# Substitutions in a nanobody against an MmcQ/YjbR family protein

The target is a putative DNA-binding protein of the MmcQ/YjbR family from Lactobacillaceae.

Target sequence: MHRQELIDLVKLTTHSFEDYPFNTAHRQDKIIWTVMRRVTNQKIIALIFEKNDALMIDLKLTPDHGEIMRQRQGVYPGYHMNKTHWNNIIVNDTDLSKTELINMIKESDRLTS

Starting nanobody (VHH), numbered sequentially along the chain: QVQLQESGGGLVQAGDSLRLSCTTSGSIFKDSSMGWFRQAPGEEREFGASIDFDGSTEYADSVKGRFTISRDNAKNTVYLQMNSLKAEDTAVYYCAAAYLYAGRDPKKYDYWGQGTQVTVSS

In silico complex, binder last:
């Protein structure tokens, strides 16, 4: 799965749009962040980015669900996000099914409503 | 360029309350963590409180229960309500901002205000 497919998956799963509020030359890490925002209230549902050539997504889960999911391959505490609720998935290096990823996107949408 | 401006500092007596404000310029605010740090003369800068973009808060143990951080995204302003002030709260208070999450770590904050003096006499 490449970056645009992941962005499109989030858009198909939620009523969201992509935004680039951190587009500045001043960041040392040079990461291009795609911020997926809900159309109705502009809250952040997901962050999509590439780090070390790995495609990643940050999603909000309940603390208990996040703890369970972090036992899966390629699922870690959130990157640049509050680690109690936010989780980082290395999309092309996880044992998560596409259905599981979609369900996590839906949960992030509900929890950020 | 993001700029931060603190206000609300001053001289008060122990037991008094103060409310600090920090207004940001630019579009960063709604996606930022905001923090209040303080520095007494001869001391290192100390974490006070933080609030991230989704409203989650953290407090230093020394201020928990007395200080409350809040934000008003419509006004691009973060507040620090300081109740039951003690002489040990005397410091220059700095507002700070970072993209997304920064928490307690001052090194993760990208933008800093010039500070406002709070002096608590006994």

All structures and effects on binding described here are computed predictions, not measurements.

## 1. F53E

Phe53, in the nanobody's CDR2, rests against target Ile44, Met81 and Trp86. Replacing it with glutamate is expected to reduce affinity greatly. The mutant cannot be placed reliably on the target, probably because a carboxylate is a poor partner for these nonpolar side chains. The starting design remains the parent.

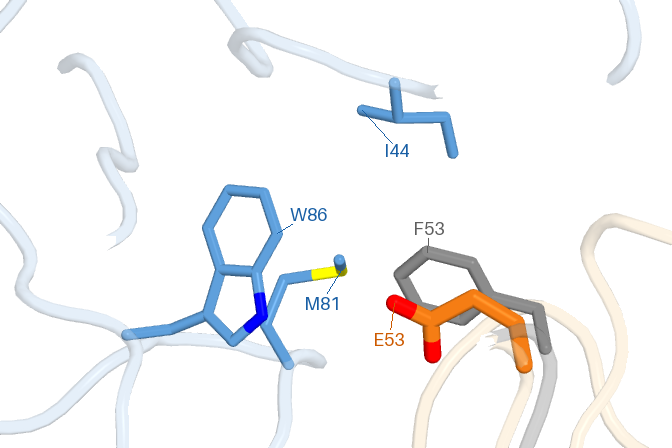
F53E beside target Ile44, Met81 and Trp86, with the old side chain in gray, the new one in orange and target residues in blue. Here and below, any dashes link polar atoms that lie close in one sampled model; a bond that most other predictions lack is treated as absent in the text.

## 2. Y101R

In CDR3, Tyr101 forms a main-chain hydrogen bond with the backbone of target His80 and lies against target Met81 and Asn82. Arginine here is predicted to be strongly deleterious and is not kept. No dependable binding mode emerges, suggesting that a long, charged side chain suits this site poorly.

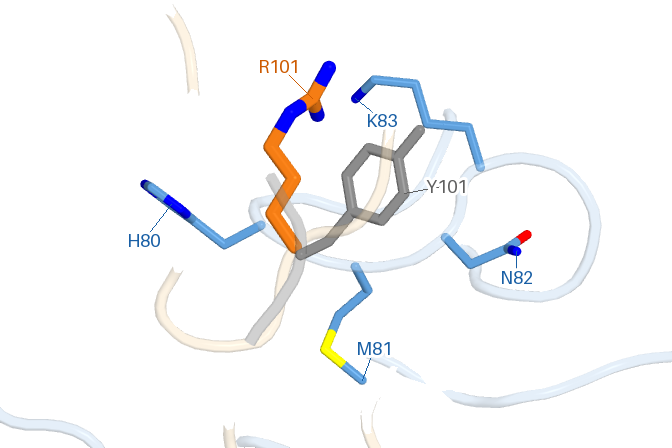
Y101R with target His80, Met81, Asn82 and Lys83.

## 3. Y101I

The same tyrosine, lying along target His80, Met81 and Asn82, now becomes isoleucine. This substitution is predicted to destabilize the complex severely, so the parent stands. With no reliable structure to inspect, one can only suggest that branching close to the backbone interferes with the main-chain hydrogen bond.

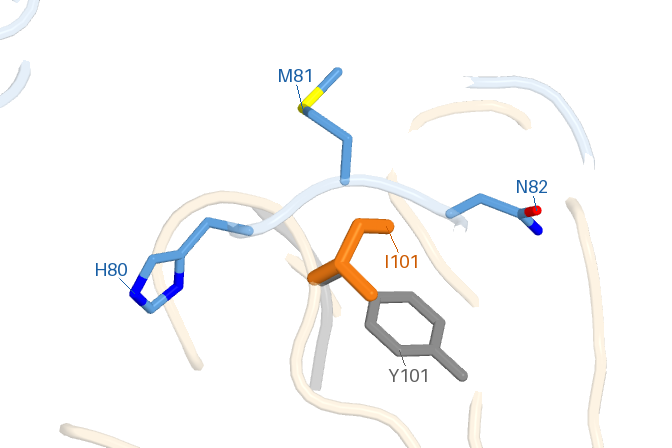
Y101I with target His80, Met81 and Asn82.

## 4. I28W

Ile28 in CDR1 has no consistent contact with the target. Tryptophan in its place is expected to enhance affinity, and this mutant becomes the parent.

Trp28 reaches target Phe22, and the nanobody shifts on the surface. Binder Lys30 loses its hydrogen bond to target Gln42, binder Phe53 leaves target Trp86, and binder Asp54 loses its salt bridge to target Lys60. The added aromatic packing, or the new orientation, apparently outweighs these losses.

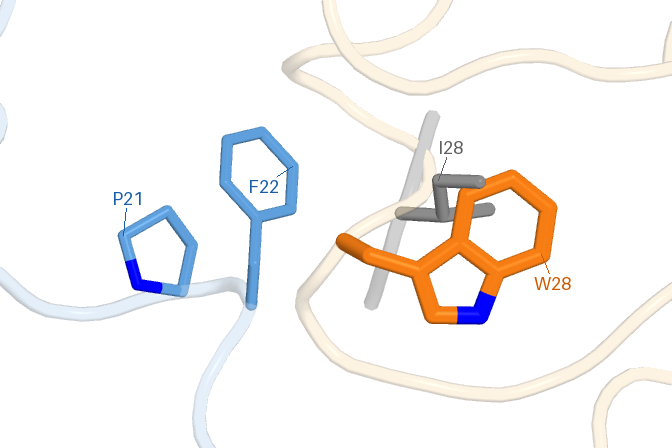
I28W near target Pro21 and Phe22.

## 5. D54E

In the shifted parent, Asp54 of CDR2 lacks a steady partner on the target. Lengthening it to glutamate is predicted to stabilize the complex. Glu54 forms a salt bridge with target Lys60 and both hydrogen-bonds to and leans on target Trp86. The extra methylene probably lets the same charge span a gap that aspartate no longer crosses. The parent is now I28W+D54E.

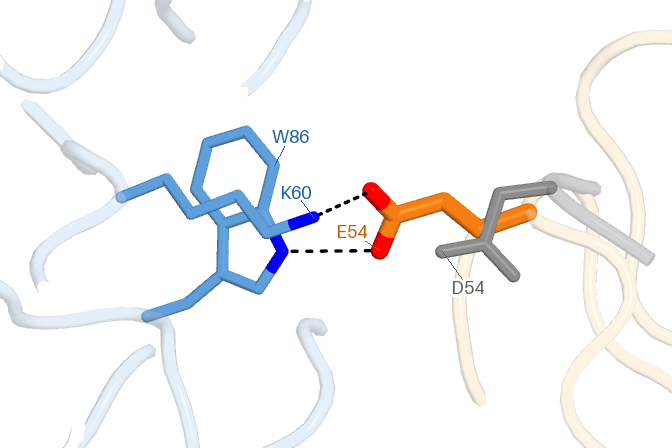
D54E with target Lys60 and Trp86.

## 6. Y101F

Phenylalanine removes only the hydroxyl from binder Tyr101, which still contacts target His80, Met81 and Asn82. The substitution is predicted to be neutral and is not adopted. The backbone hydrogen bond and the packing both persist, implying that the hydroxyl contributes little.

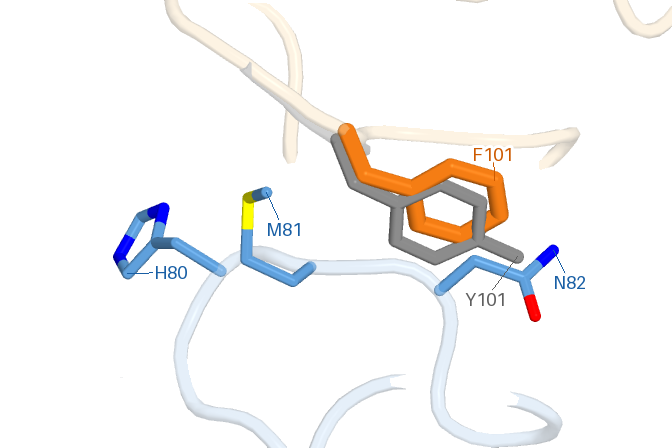
Y101F alongside target His80, Met81 and Asn82.

## 7. Y101S

Serine removes the whole ring from binder Tyr101, next to target His80, Met81 and Asn82. Affinity is expected to fall, and tyrosine stays.

Ser101 keeps the backbone bond to target His80 and the contact with Met81, but trades packing against Asn82 for a hydrogen bond to its backbone. Binder Ser56 also gains a hydrogen bond to that asparagine. In this parent, the polar contacts seem not to repay the loss of the ring.

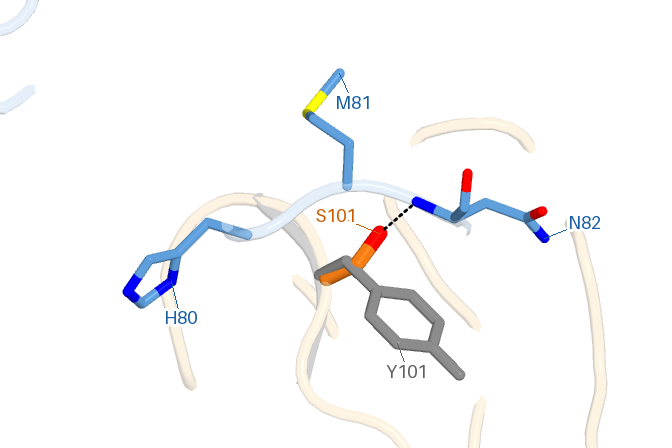
Y101S alongside target His80, Met81 and Asn82.

## 8. L100F

Leu100 of CDR3 sits among target Phe22, Trp33, Leu47, His80 and Met81. Enlarging it to phenylalanine is expected to leave affinity about the same, so the parent keeps leucine. The ring retains these neighbors and adds target Val35 and Ile44, while binder Asp31 meets target Pro21. The pocket appears to have room, but here the extra contacts bring no predicted gain.

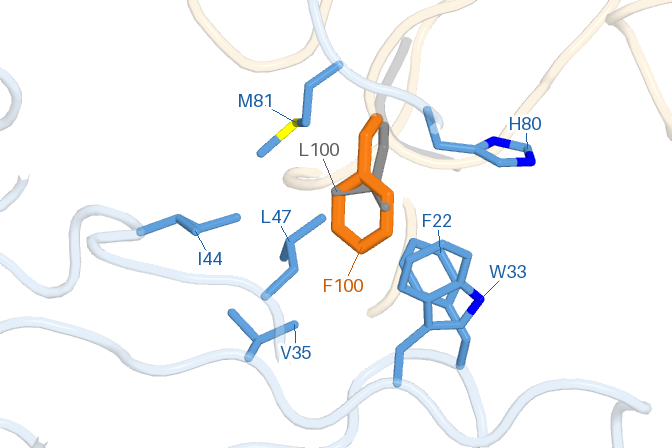
L100F among target Phe22, Trp33, Val35, Ile44, Leu47, His80 and Met81.

## 9. D52L

Asp52 in CDR2 only grazes target Asn82. Its replacement by leucine is predicted to be deleterious and is discarded. Leu52 finds no lasting contact, and binder Glu54 loses its interactions with target Lys60 and Trp86. Binder Asp31 approaches the like-charged target Asp19, although binder Tyr99 gains a backbone hydrogen bond to target His80. Asp52 may act indirectly, holding CDR2 in a shape that presents Glu54.

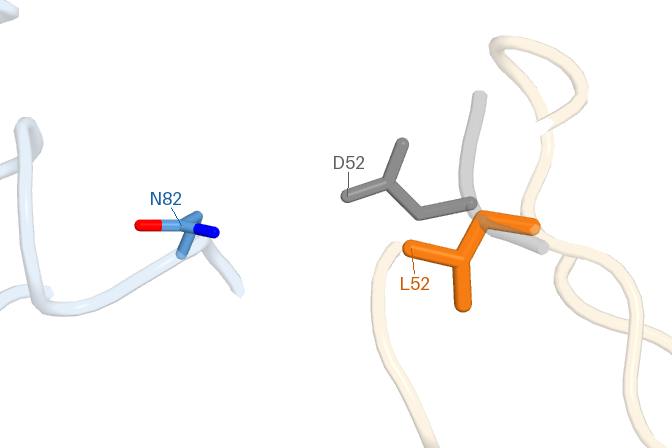
D52L near target Asn82.

## 10. E54W

Binder Glu54, the partner of target Lys60 and Trp86, is changed to tryptophan. A large loss of affinity is expected, and glutamate is retained. Trp54 lies against target Lys43 and Thr112 instead, and binder Asp31 again nears target Asp19. A bulky, uncharged ring apparently cannot make up for the lost salt bridge and hydrogen bond.

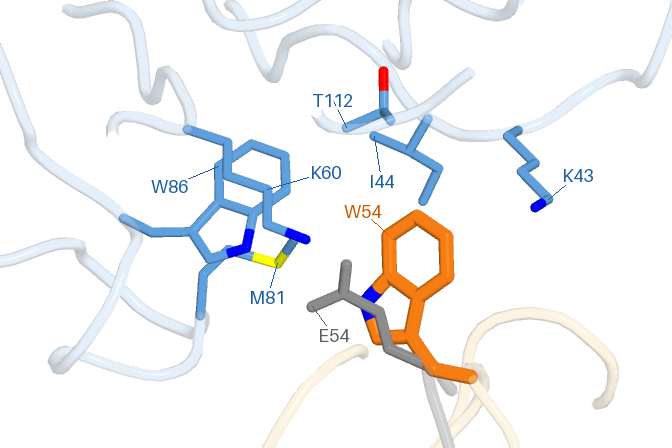
E54W with target Lys43, Ile44, Lys60, Met81, Trp86 and Thr112.

## 11. W28L

In the current parent, binder Trp28 makes only glancing contact with target Pro21. Leucine is predicted to leave the stability of the complex essentially unchanged, and tryptophan stays. Leu28 settles against target Pro21 and Phe22, which suggests that a nonpolar side chain need not be aromatic to serve here.

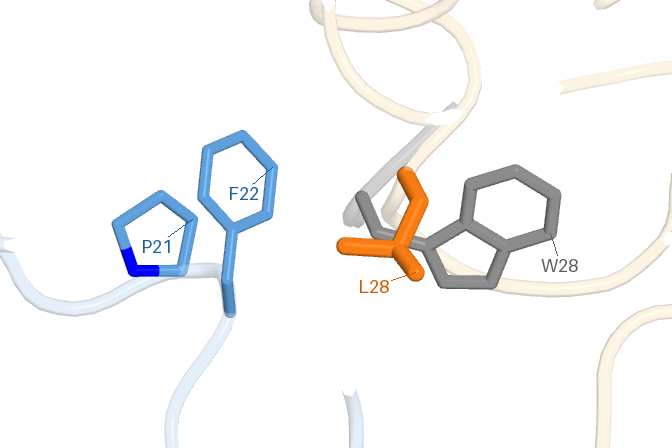
W28L near target Pro21 and Phe22.

## 12. Y99K

Tyr99 of CDR3 lies against target Phe22 and Arg27. Lysine at this position is predicted to be beneficial. Lys99 runs along target Phe22, Asp29 and Trp33 and forms a salt bridge with that aspartate. The likely advantage is that lysine does two jobs: its methylenes cover aromatic surface while its amino group pairs with a carboxylate. The parent becomes I28W+D54E+Y99K.

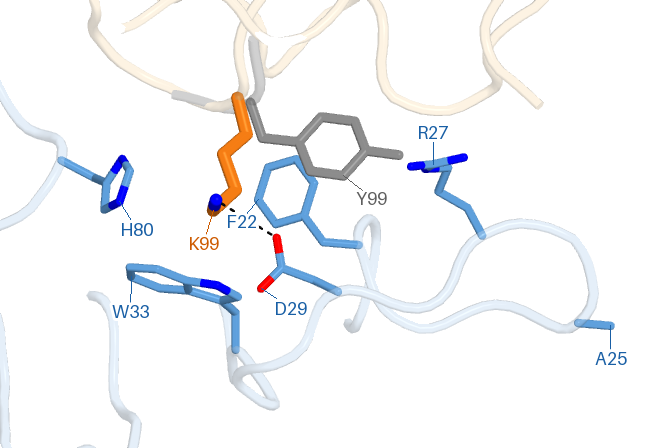
Y99K with target Phe22, Ala25, Arg27, Asp29, Trp33 and His80.

## 13. D31F

Asp31 in CDR1 touches target Phe22 and forms a salt bridge with target Arg37. Substituting phenylalanine is predicted to destabilize the complex greatly, and the mutant is set aside. Its position on the target is uncertain, plausibly because the charge pair is gone and the ring is hard to accommodate.

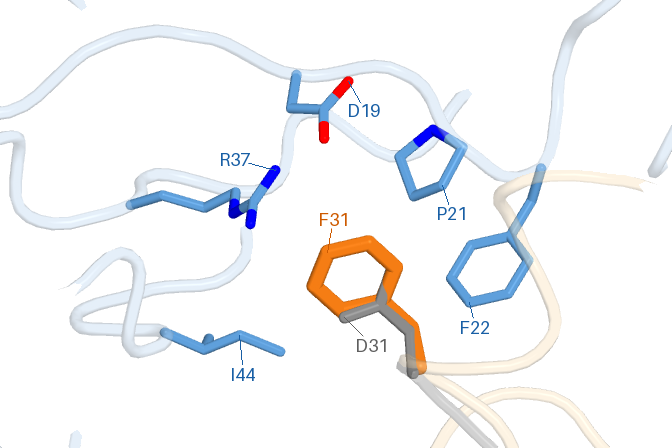
D31F with target Asp19, Pro21, Phe22, Arg37 and Ile44.

## 14. S56I

Ser56 of CDR2 makes no persistent contact with the target in the parent. A change to isoleucine is predicted to be neutral and is not carried forward. Ile56 does not engage the target either, which probably explains the lack of effect.

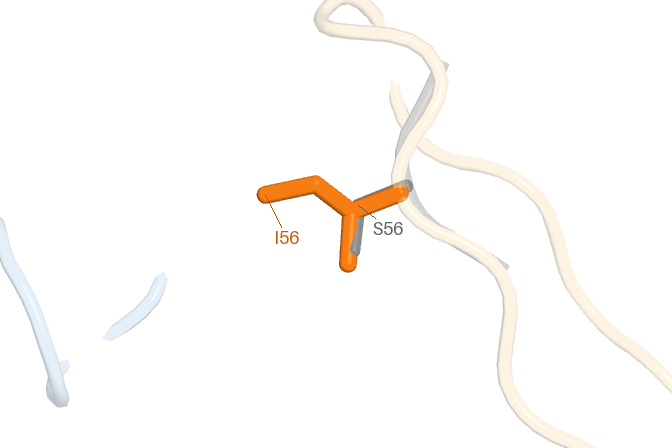
S56I, with no target residue close enough to be drawn.

## 15. Y101S

Serine again replaces binder Tyr101 beside target His80, Met81 and Asn82, now in a parent carrying Lys99. This time little change in affinity is expected, and the parent is retained.

Binder Ser101 and Ser56 make the same contacts as in mutant 7. In addition, binder Phe53 regains target Trp86, while binder Leu100 loses target Trp33. These changes do not clearly explain the milder outcome, but the value of the ring evidently depends on the rest of the binder.

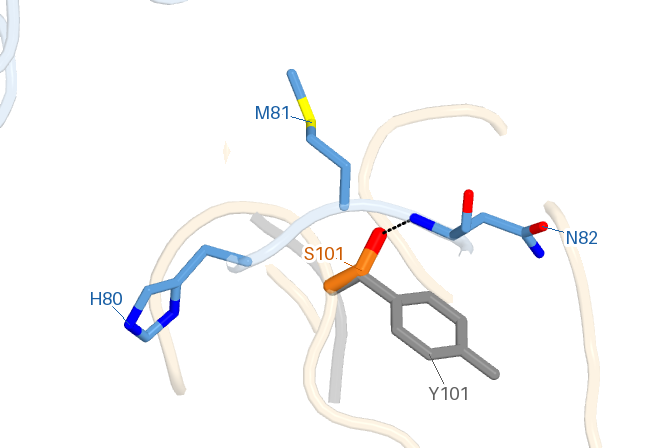
Y101S in the Lys99 parent, with target His80, Met81 and Asn82.

## 16. L100F

Binder Leu100, still surrounded by target Phe22, Trp33, Leu47, His80 and Met81, is again changed to phenylalanine. The substitution is now expected to enhance affinity, and the mutant becomes the parent.

As in mutant 8, the ring adds target Val35 and Ile44, and binder Asp31 meets target Pro21. This time Asp31 also reaches target Ile44, and framework Val2 contacts target Arg27. The two parents differ only by Y99K, so the neighboring lysine may seat CDR3 in a way that lets the larger ring pay off.

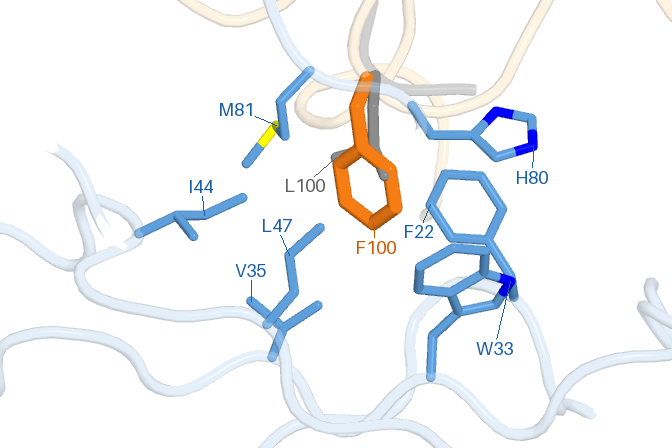
L100F in the Lys99 parent, among target Phe22, Trp33, Val35, Ile44, Leu47, His80 and Met81.

## 17. E54I

Isoleucine replaces binder Glu54, which engages target Lys60 and Trp86. The predicted effect is deleterious, so glutamate remains. Ile54 has no stable partner, binder Phe53 loses target Trp86, and binder Asp31 loses target Ile44. A new salt bridge between binder Lys30 and target Asp19 seems not to compensate. Like mutants 5 and 10, this result points to a need for a carboxylate with sufficient reach.

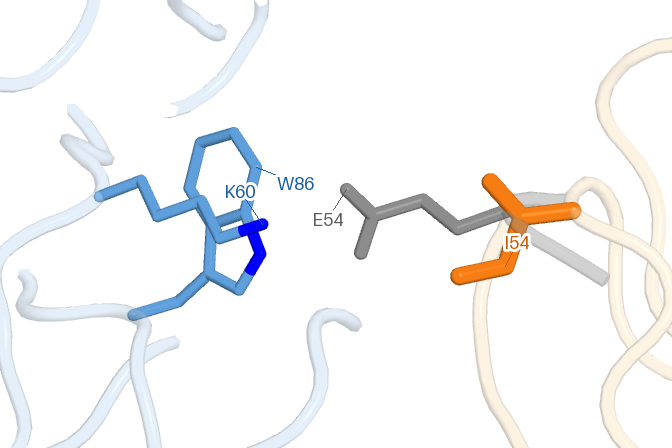
E54I with target Lys60 and Trp86.

## The final design and what the target favors

The best design is mutant 16, I28W+D54E+Y99K+L100F, which is predicted to bind far better than the starting nanobody and has a confidently modelled interface.

Final sequence: QVQLQESGGGLVQAGDSLRLSCTTSGSWFKDSSMGWFRQAPGEEREFGASIDFEGSTEYADSVKGRFTISRDNAKNTVYLQMNSLKAEDTAVYYCAAAKFYAGRDPKKYDYWGQGTQVTVSS

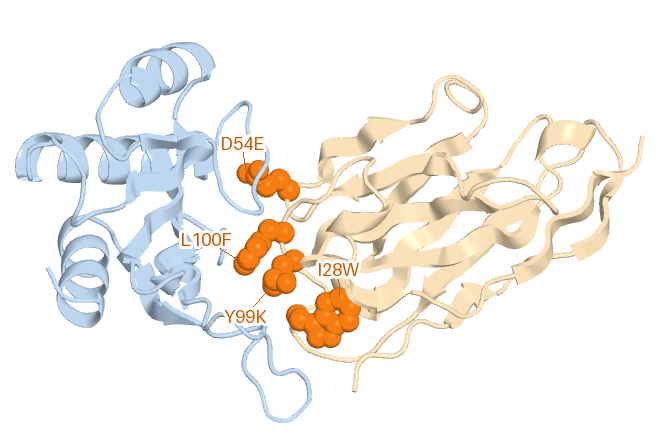
The final complex, with the target in pale blue, the binder in pale orange and the side chains that differ from the start as orange spheres.

The predictions favor a nonpolar center flanked by matched charges. In the center, binder position 100 fills the pocket around target Phe22, Trp33, Leu47 and Met81, with phenylalanine preferred to leucine once Lys99 is present. Binder Phe53 covers target Ile44, Met81 and Trp86, and tryptophan or leucine at binder position 28 suits target Pro21 and Phe22. Binder position 101 pairs with the backbone of target His80. Tyrosine and phenylalanine serve about equally there, whereas tolerance of serine depends on the parent.

Around this center, the favored charge pairs are binder Asp31 with target Arg37, binder Glu54 with target Lys60, and binder Lys99 with target Asp29. Binder Asp52 appears worth keeping despite its slight contact. The predictions argue against putting glutamate at binder position 53, arginine or isoleucine at 101, or large nonpolar side chains in place of the carboxylates at 31, 52 and 54.